# Mutations in a minibinder against a NifU family protein

The target is a bacterial SUF system NifU family Fe-S cluster assembly protein.

Target sequence: MPELSDIYSEVILEHNRHPRNRGRVESPTHESHCDNPTCGDTIDLSLRVKDGRIEDVKFLGEGCAISQASASIMTQMIKGMSVEDAETLEAEFRRMLLEENYQPDAAMLGDLIALQGVKKLHARVKCAVCAWHALDAALSGAATVSTEEK

Starting binder sequence: PNEDMRLLREVKEDLQEIMEEEAGEGDIAIIEKFVREFEEFMEEMERREPDSIIERLMRFIRDFFRRN

Folding the sequences together gives this model.
Amino acid sequence: MPELSDIYSEVILEHNRHPRNRGRVESPTHESHCDNPTCGDTIDLSLRVKDGRIEDVKFLGEGCAISQASASIMTQMIKGMSVEDAETLEAEFRRMLLEENYQPDAAMLGDLIALQGVKKLHARVKCAVCAWHALDAALSGAATVSTEEK
Amino acid sequence: PNEDMRLLREVKEDLQEIMEEEAGEGDIAIIEKFVREFEEFMEEMERREPDSIIERLMRFIRDFFRRN
């Protein structure tokens, strides 16, 4: 299984060892919960959005190393972004994972590029996108989503 | 120390699950070999308590999956 030799990069492992933005936002404006029953992943996301900008974002949950690293990297990158810029980042991340032969914009994706190897493992793509489903749900006013609904 | 062993256990469980999901016929022996070798690796890391646990983990994973 040579496709597994490079899945766990230093970035992924470091974010698992020291997750960023783990917790709950004080006085959140948006909240959501995503579960991925295939892997048993859960992500609880809370945000404070003001004037179209993500002032603060934090996550809690349990799950595989890929889901937790994805959530940690996501929260680190989107904190301080406009909602529009966060949505643009999410679209690029999803293209990296879902489109064959797509050349991702590494400058835009930053540390998210570390998750590129996950696209070879169909079941683990759901782990990588769980936090991003939670983001979509929170921003749209939905309370709970599942990776199985998409 | 405890955070490092937690990381190793979580990665072991993740990889074991991935191998079981991706397994074809005859892969049971490779999964059993992975579990045995990873457990030996974890015992060594617990005993040695190295500062470079992430590099050692990445090397173990790369070497195992190149070989198997």

All structures and binding outcomes are predictions from a modeled interface, not measurements.

## Isoleucine 53 to tryptophan, isoleucine 61 to valine

Computed binding goes down sharply when these helix 3 mutations enter the starting binder, which serves as the reference until a variant improves on it. Binder Ile61 rests against target Ser5 and Tyr8, whereas the shorter valine only grazes target Leu4 and Ser5. Trp53 makes fuller contact with target Arg17, but this apparently cannot offset looser packing elsewhere along the helix.

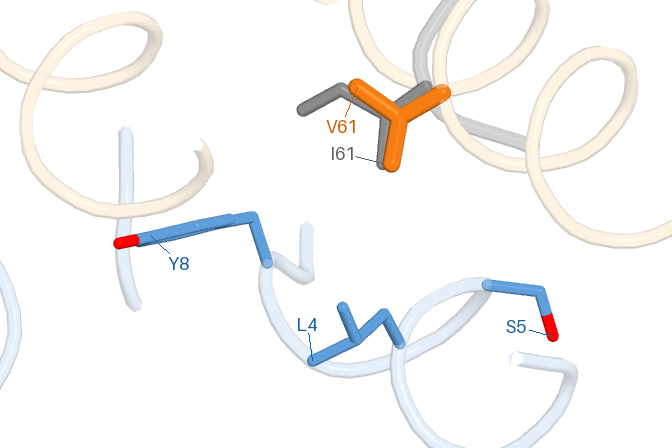
Isoleucine 61 to valine beside target Leu4, Ser5 and Tyr8, with the old side chain gray, the new one orange and target residues blue. Throughout, dashed lines are the polar contacts of just the one model drawn; the text follows the consensus of the predictions, so the two can differ.

## Arginine 6 to asparagine, leucine 15 to methionine, isoleucine 53 to leucine

This variant sends computed binding far down. In helix 1, binder Leu15 lies against target Tyr8, while the more flexible methionine meets target Pro2. The binder shifts, its Glu10 replaces its Asp14 at target Cys64 and Ala65, and its Glu17 loses a salt bridge to target Arg124. The other two mutated positions make little contact before or after.

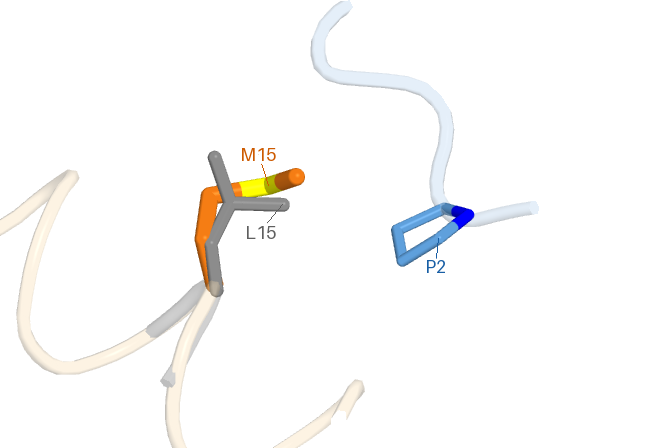
Leucine 15 to methionine near target Pro2, with the old binder overlaid on the new pose.

## Arginine 6 to lysine, leucine 15 to lysine

With two new lysines in helix 1, computed binding drops steeply. Binder Lys6 and Lys15 hydrogen-bond to the target backbone at Gly63 and Pro2, respectively, and the binder shifts again. Position 15 leaves target Tyr8 for Leu4, suggesting that these polar bonds are a poor exchange for leucine against an aromatic ring.

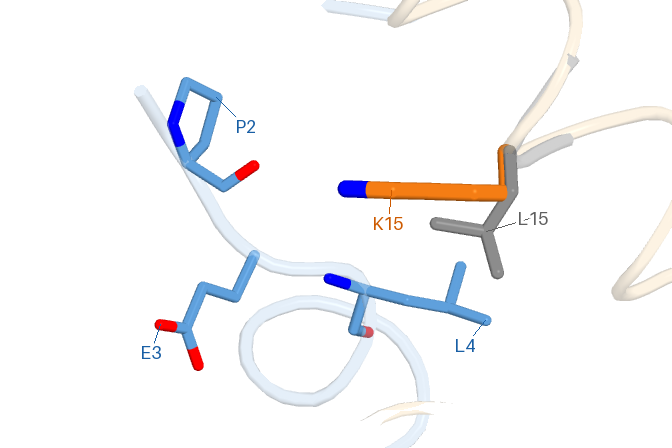
Leucine 15 to lysine near target Pro2, Glu3 and Leu4, overlaid in the new pose.

## Leucine 7 to methionine, leucine 57 to glutamine, phenylalanine 65 to tyrosine

Computed binding falls far below the reference. Originally, binder Leu7 touches target Asn16, Leu57 meets target Leu13, and Phe65 covers target Met1, Leu4 and Ser5. Added polarity at two largely hydrophobic contacts may be costly, but the variant cannot be placed reliably, so its own contacts are unknown.

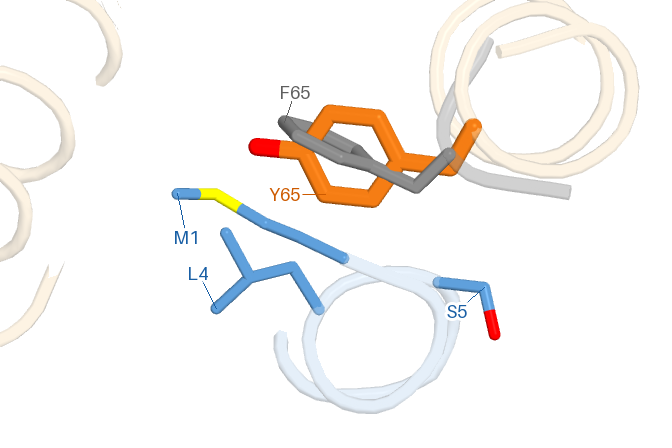
Phenylalanine 65 to tyrosine near target Met1, Leu4 and Ser5, overlaid in the reference pose.

## Aspartate 14 to glutamate, phenylalanine 65 to tyrosine

These conservative mutations bring computed binding down sharply. Binder Glu14 keeps the hydrogen bonds to target Tyr8 and the Ala65 backbone. Binder Tyr65, however, meets target Glu3 in place of Met1, Leu4 and Ser5. Its hydroxyl may suit that patch poorly, although the two mutations' effects cannot be separated.

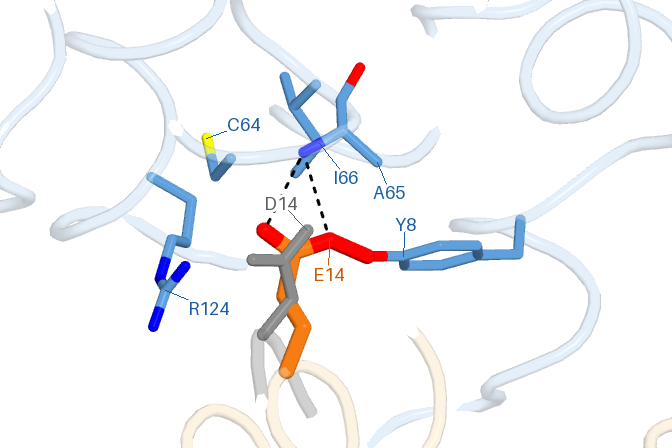
Aspartate 14 to glutamate among target Tyr8, Cys64, Ala65, Ile66 and Arg124.

## Aspartate 27 to glutamate, methionine 58 to tryptophan, phenylalanine 65 to histidine

A large drop in computed binding follows these mutations in helices 2 and 3. The binder docks differently, with Trp58 on target Leu4 and Ser5, away from the Ser9, Glu10 and Leu13 surface that methionine covers. Binder His65 retains only target Met1, and Glu27 has no lasting contact. The bulky indole may not fit where a flexible methionine does.

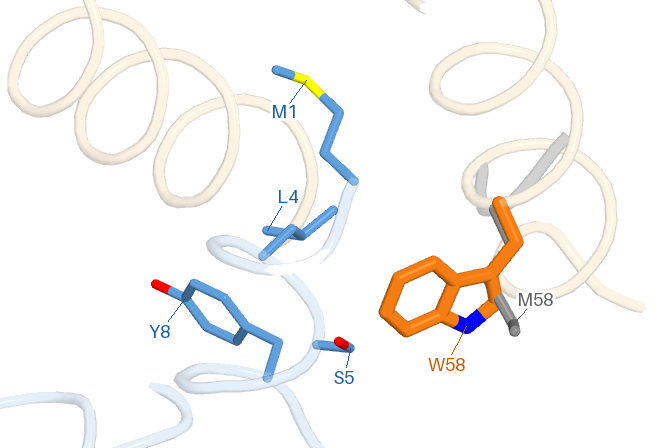
Methionine 58 to tryptophan near target Met1, Leu4, Ser5 and Tyr8, overlaid in the new pose.

## Aspartate 14 to leucine, methionine 19 to phenylalanine

Computed binding goes far down with this helix 1 pair. Binder Leu14 contacts target Tyr8, Ile66, Leu121 and Arg124 but cannot make aspartate's side-chain hydrogen bonds, and Phe19 loses methionine's contact with target Met1. The binder shifts, and its Glu21 no longer pairs with target Arg124. Extra hydrophobic surface seems not to replace these interactions.

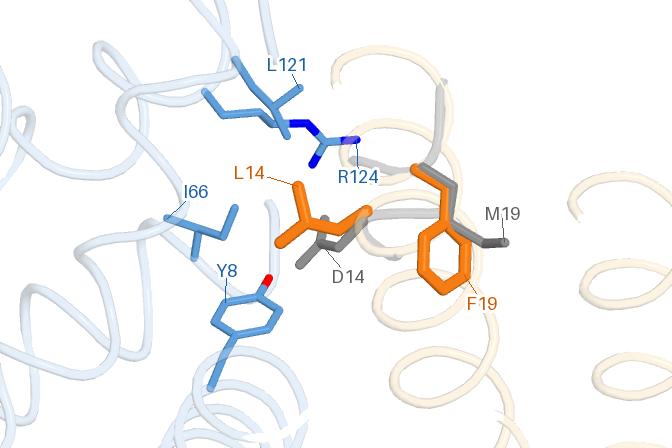
Aspartate 14 to leucine and methionine 19 to phenylalanine with target Tyr8, Ile66, Leu121 and Arg124, overlaid in the new pose.

## Isoleucine 54 to methionine, methionine 58 to isoleucine, phenylalanine 65 to leucine

Together, these helix 3 mutations lower computed binding greatly. In the reference, binder Ile54 and Met58 share target Glu10 and Leu13, while Phe65 covers the target's N-terminal residues. No dependable arrangement emerges for the variant. Since all three replacements remain hydrophobic, side-chain shape probably matters along this face.

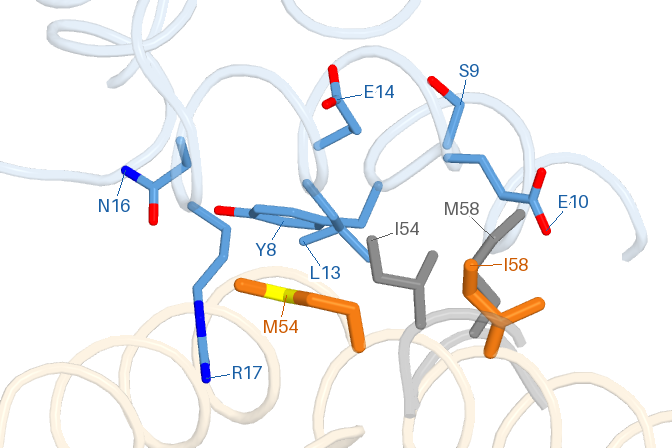
Isoleucine 54 to methionine and methionine 58 to isoleucine near target Ser9, Glu10, Leu13, Glu14 and Arg17.

## Isoleucine 53 to arginine, methionine 58 to arginine

Two new arginines in helix 3 take computed binding down. Binder Arg58 preserves contact with target Ser9, Glu10 and Leu13, plausibly through its long aliphatic stem. Binder Arg53 loses a faint contact with target Arg17, perhaps through charge repulsion, and neighboring Ile54 separates from target Glu10 and Glu14.

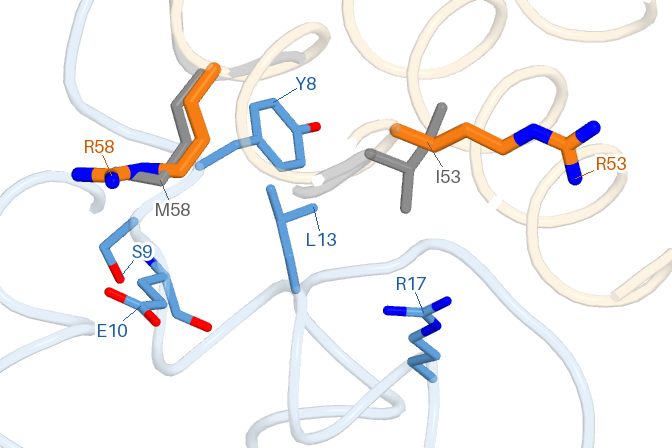
Methionine 58 to arginine and isoleucine 53 to arginine near target Tyr8, Ser9, Glu10, Leu13 and Arg17.

## Glutamate 3 to histidine, arginine 6 to histidine, phenylalanine 65 to isoleucine

Computed binding declines in this variant. The histidines replace marginal contacts early in helix 1 and find no stable partners. Binder Ile65 keeps target Leu4 but gives up Met1 and Ser5, so the loss of the broad aromatic ring is a likely contributor.

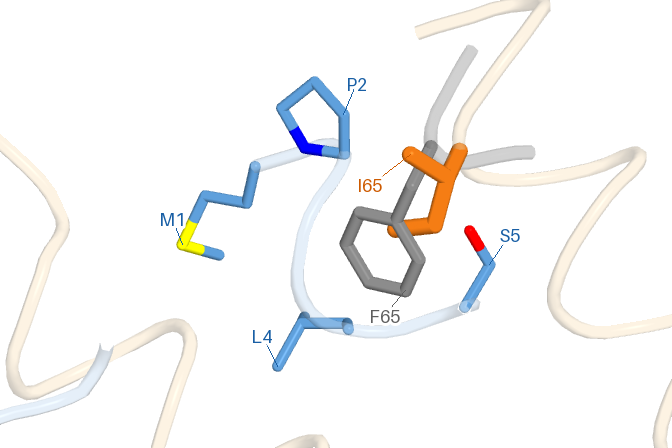
Phenylalanine 65 to isoleucine beside target Met1, Pro2, Leu4 and Ser5.

## Isoleucine 18 to alanine, glutamate 22 to lysine, alanine 29 to glycine

Computed binding goes up, and all three mutations pass into the new reference. In helix 1, binder Ile18 touches target Leu4, Leu121 and Arg124, whereas alanine keeps only Leu4. Binder Glu22 merely brushes target Met1, but lysine lies along target Glu3 and Leu4 and forms a salt bridge with that glutamate. Gly29, in binder helix 2, makes no lasting contact.

Binder Glu10 also takes over target Cys64 and Ala65 from binder Asp14. That exchange occurs in unfavorable variants too, so it cannot alone explain the gain. Reduced bulk at position 18 and a complementary charge at 22 may both help, but neither is tested separately.

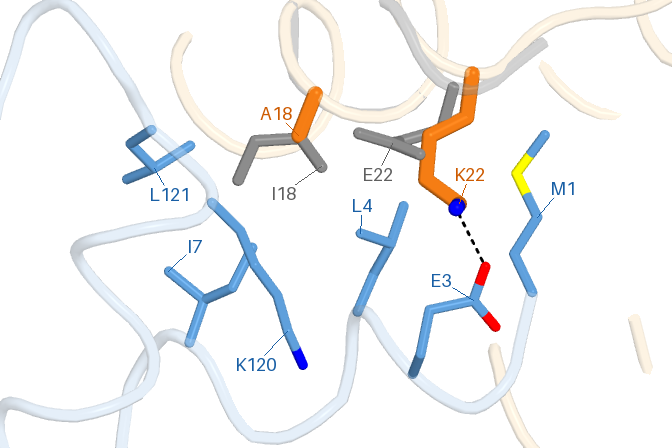
Isoleucine 18 to alanine and glutamate 22 to lysine near target Met1, Glu3, Leu4 and Leu121, overlaid in the new pose.

## Aspartate 4 to glycine, alanine 18 to threonine

Against the new reference, computed binding goes down steeply. Glycine removes the salt bridge from binder Asp4 to target Arg17 and may loosen the start of helix 1. Binder Thr18 reaches target Leu121 as well as Leu4, but nearby Asp14 loses target Leu121 and Leu15 loses target Ile7, suggesting that the branched side chain disturbs its neighbors.

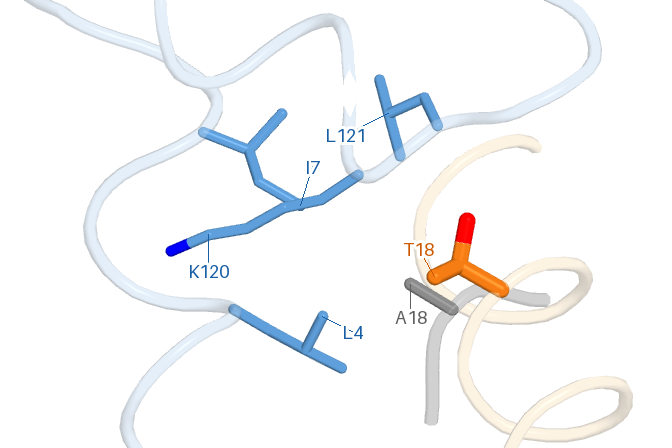
Alanine 18 to threonine among target Leu4, Ile7, Lys120 and Leu121.

## Leucine 7 to serine, arginine 62 to histidine

This pair produces a large fall in computed binding. In the reference, binder Leu7 sits against target Leu13, and Arg62 in helix 3 forms a salt bridge with target Glu10. Small, polar serine and shorter, mostly neutral histidine are unlikely to preserve those roles, although the variant's placement is too uncertain to confirm this.

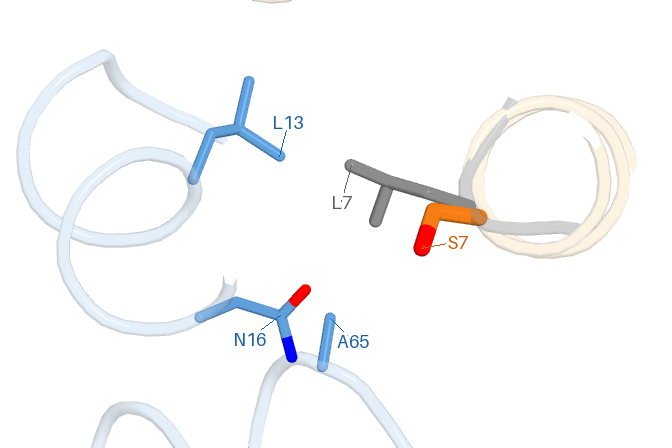
Leucine 7 to serine near target Leu13, Asn16 and Ala65, overlaid in the reference pose.

## Isoleucine 54 to valine, leucine 57 to threonine

With two smaller side chains in helix 3, computed binding goes up, and this variant becomes the reference. Binder Val54 keeps target Glu10 and Leu13 while releasing Glu14 and Arg17, and Thr57 still meets target Leu13. In helix 1, binder Leu7 gains target Asn16 and Arg17, and binder Glu17 gains target Leu121. Trimming one helix may let the other settle closer, though the gain belongs to the two mutations jointly.

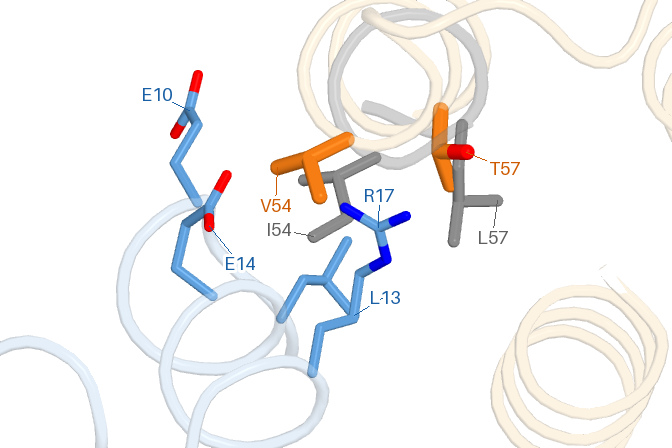
Isoleucine 54 to valine and leucine 57 to threonine beside target Glu10, Leu13, Glu14 and Arg17.

## Lysine 22 to glutamine, phenylalanine 65 to tyrosine

Computed binding goes down from the updated reference. Binder position 22 loses its charge and moves from target Leu4 to Pro2. Binder Tyr65 keeps target Met1 but trades Leu4 and Ser5 for Pro2 and Glu3. Tyrosine again appears to draw the ring toward a more polar neighbor, and new contacts from binder Leu15 and Phe34 to target Leu4 seem insufficient to compensate.

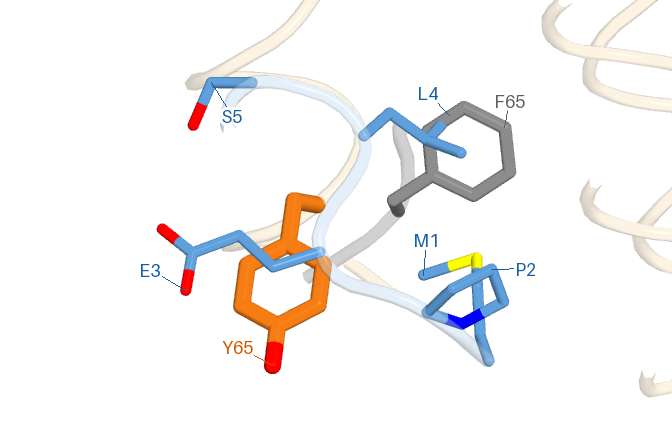
Phenylalanine 65 to tyrosine beside target Met1 through Ser5.

## Leucine 7 to valine, glutamate 10 to alanine, glutamate 21 to leucine

These helix 1 mutations drive computed binding far down. Binder Val7 keeps target Asn16 and Arg17 but no longer reaches Leu13. Binder Ala10 loses target Cys64 and Ala65, including the backbone hydrogen bond, and Leu21 swaps a hydrogen bond to target His122 for a glancing contact with Ala123. Any of these losses could contribute.

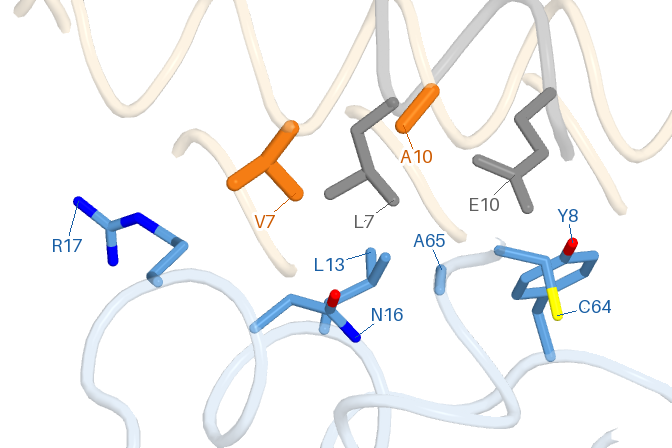
Leucine 7 to valine and glutamate 10 to alanine near target Leu13, Asn16, Arg17, Cys64 and Ala65.

## Valine 54 to leucine, arginine 62 to glutamate

The result of this helix 3 pair is lower computed binding. Binder Leu54 reaches target Glu14 and Arg17 but leaves Glu10, while binder Leu7 loses target Arg17, consistent with crowding. The charge reversal at binder position 62 also removes the salt bridge to target Glu10, leaving only a faint contact with target Ser5.

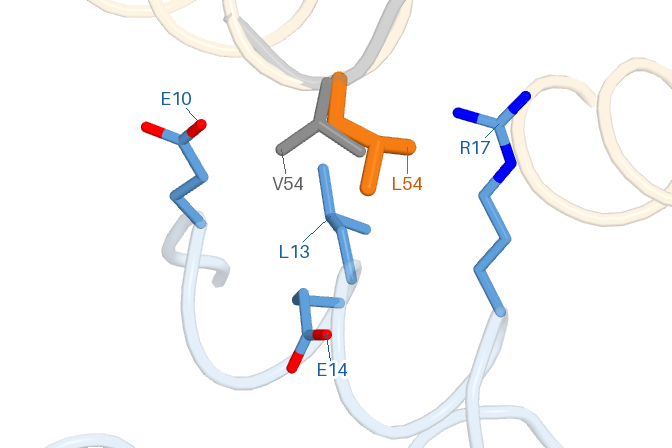
Valine 54 to leucine beside target Glu10, Leu13, Glu14 and Arg17.

## Glutamate 10 to serine, valine 11 to proline

Computed binding goes down sharply with these adjacent mutations. In the reference, binder Glu10 hydrogen-bonds to the backbone of target Ala65, and Val11 touches target Tyr8. Serine may be too short for that bond, and proline probably disrupts helix 1, but there is no reliable bound structure to check either idea.

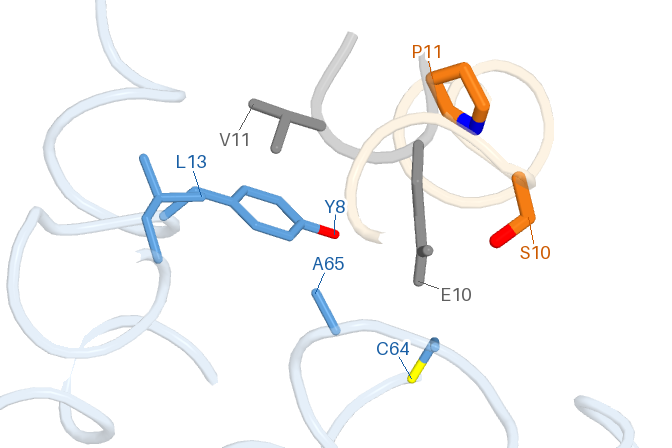
Glutamate 10 to serine and valine 11 to proline near target Tyr8, Leu13, Cys64 and Ala65.

## The final design and what the target favors

The best design carries isoleucine 18 to alanine, glutamate 22 to lysine, alanine 29 to glycine, isoleucine 54 to valine and leucine 57 to threonine. Its computed binding is far above that of the starting binder, and its interface is predicted with confidence.

Final binder sequence: PNEDMRLLREVKEDLQEAMEEKAGEGDIGIIEKFVREFEEFMEEMERREPDSIVERTMRFIRDFFRRN

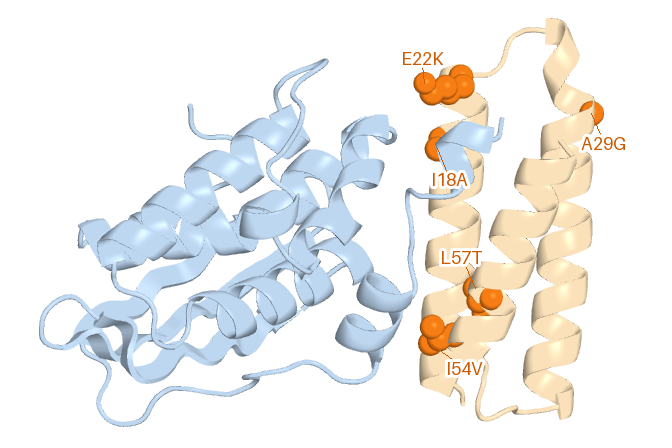
The final complex, with the target pale blue, the binder pale orange and side chains that differ from the start as orange spheres.

Binder helices 1 and 3 carry the interface, and because every variant combines mutations, preferences at single positions are inferences. The predictions favor hydrophobic side chains matched to the target's N-terminal region: Leu7 on target Leu13, Val11 and Leu15 on target Tyr8, Met19 on target Met1, flexible Met58 across target Tyr8 to Glu10 and Leu13, and aromatic Phe65 over target Met1, Leu4 and Ser5.

Around these, they favor specific polar partners. Binder Asp4 pairs with target Arg17, binder Glu10 with the backbone of target Ala65, Asp14 with target Tyr8 and Arg124, Glu21 with target His122, and Arg62 with target Glu10. Smaller residues are favored in two binder combinations, Ala18 alongside Lys22 and Gly29, and Val54 with Thr57.

The predictions argue against replacing binder Phe65 or Leu15, even with similar residues, shortening Leu7, exchanging Met58 for a bulky, branched or charged side chain, stripping away the polar partners, or placing proline within helix 1.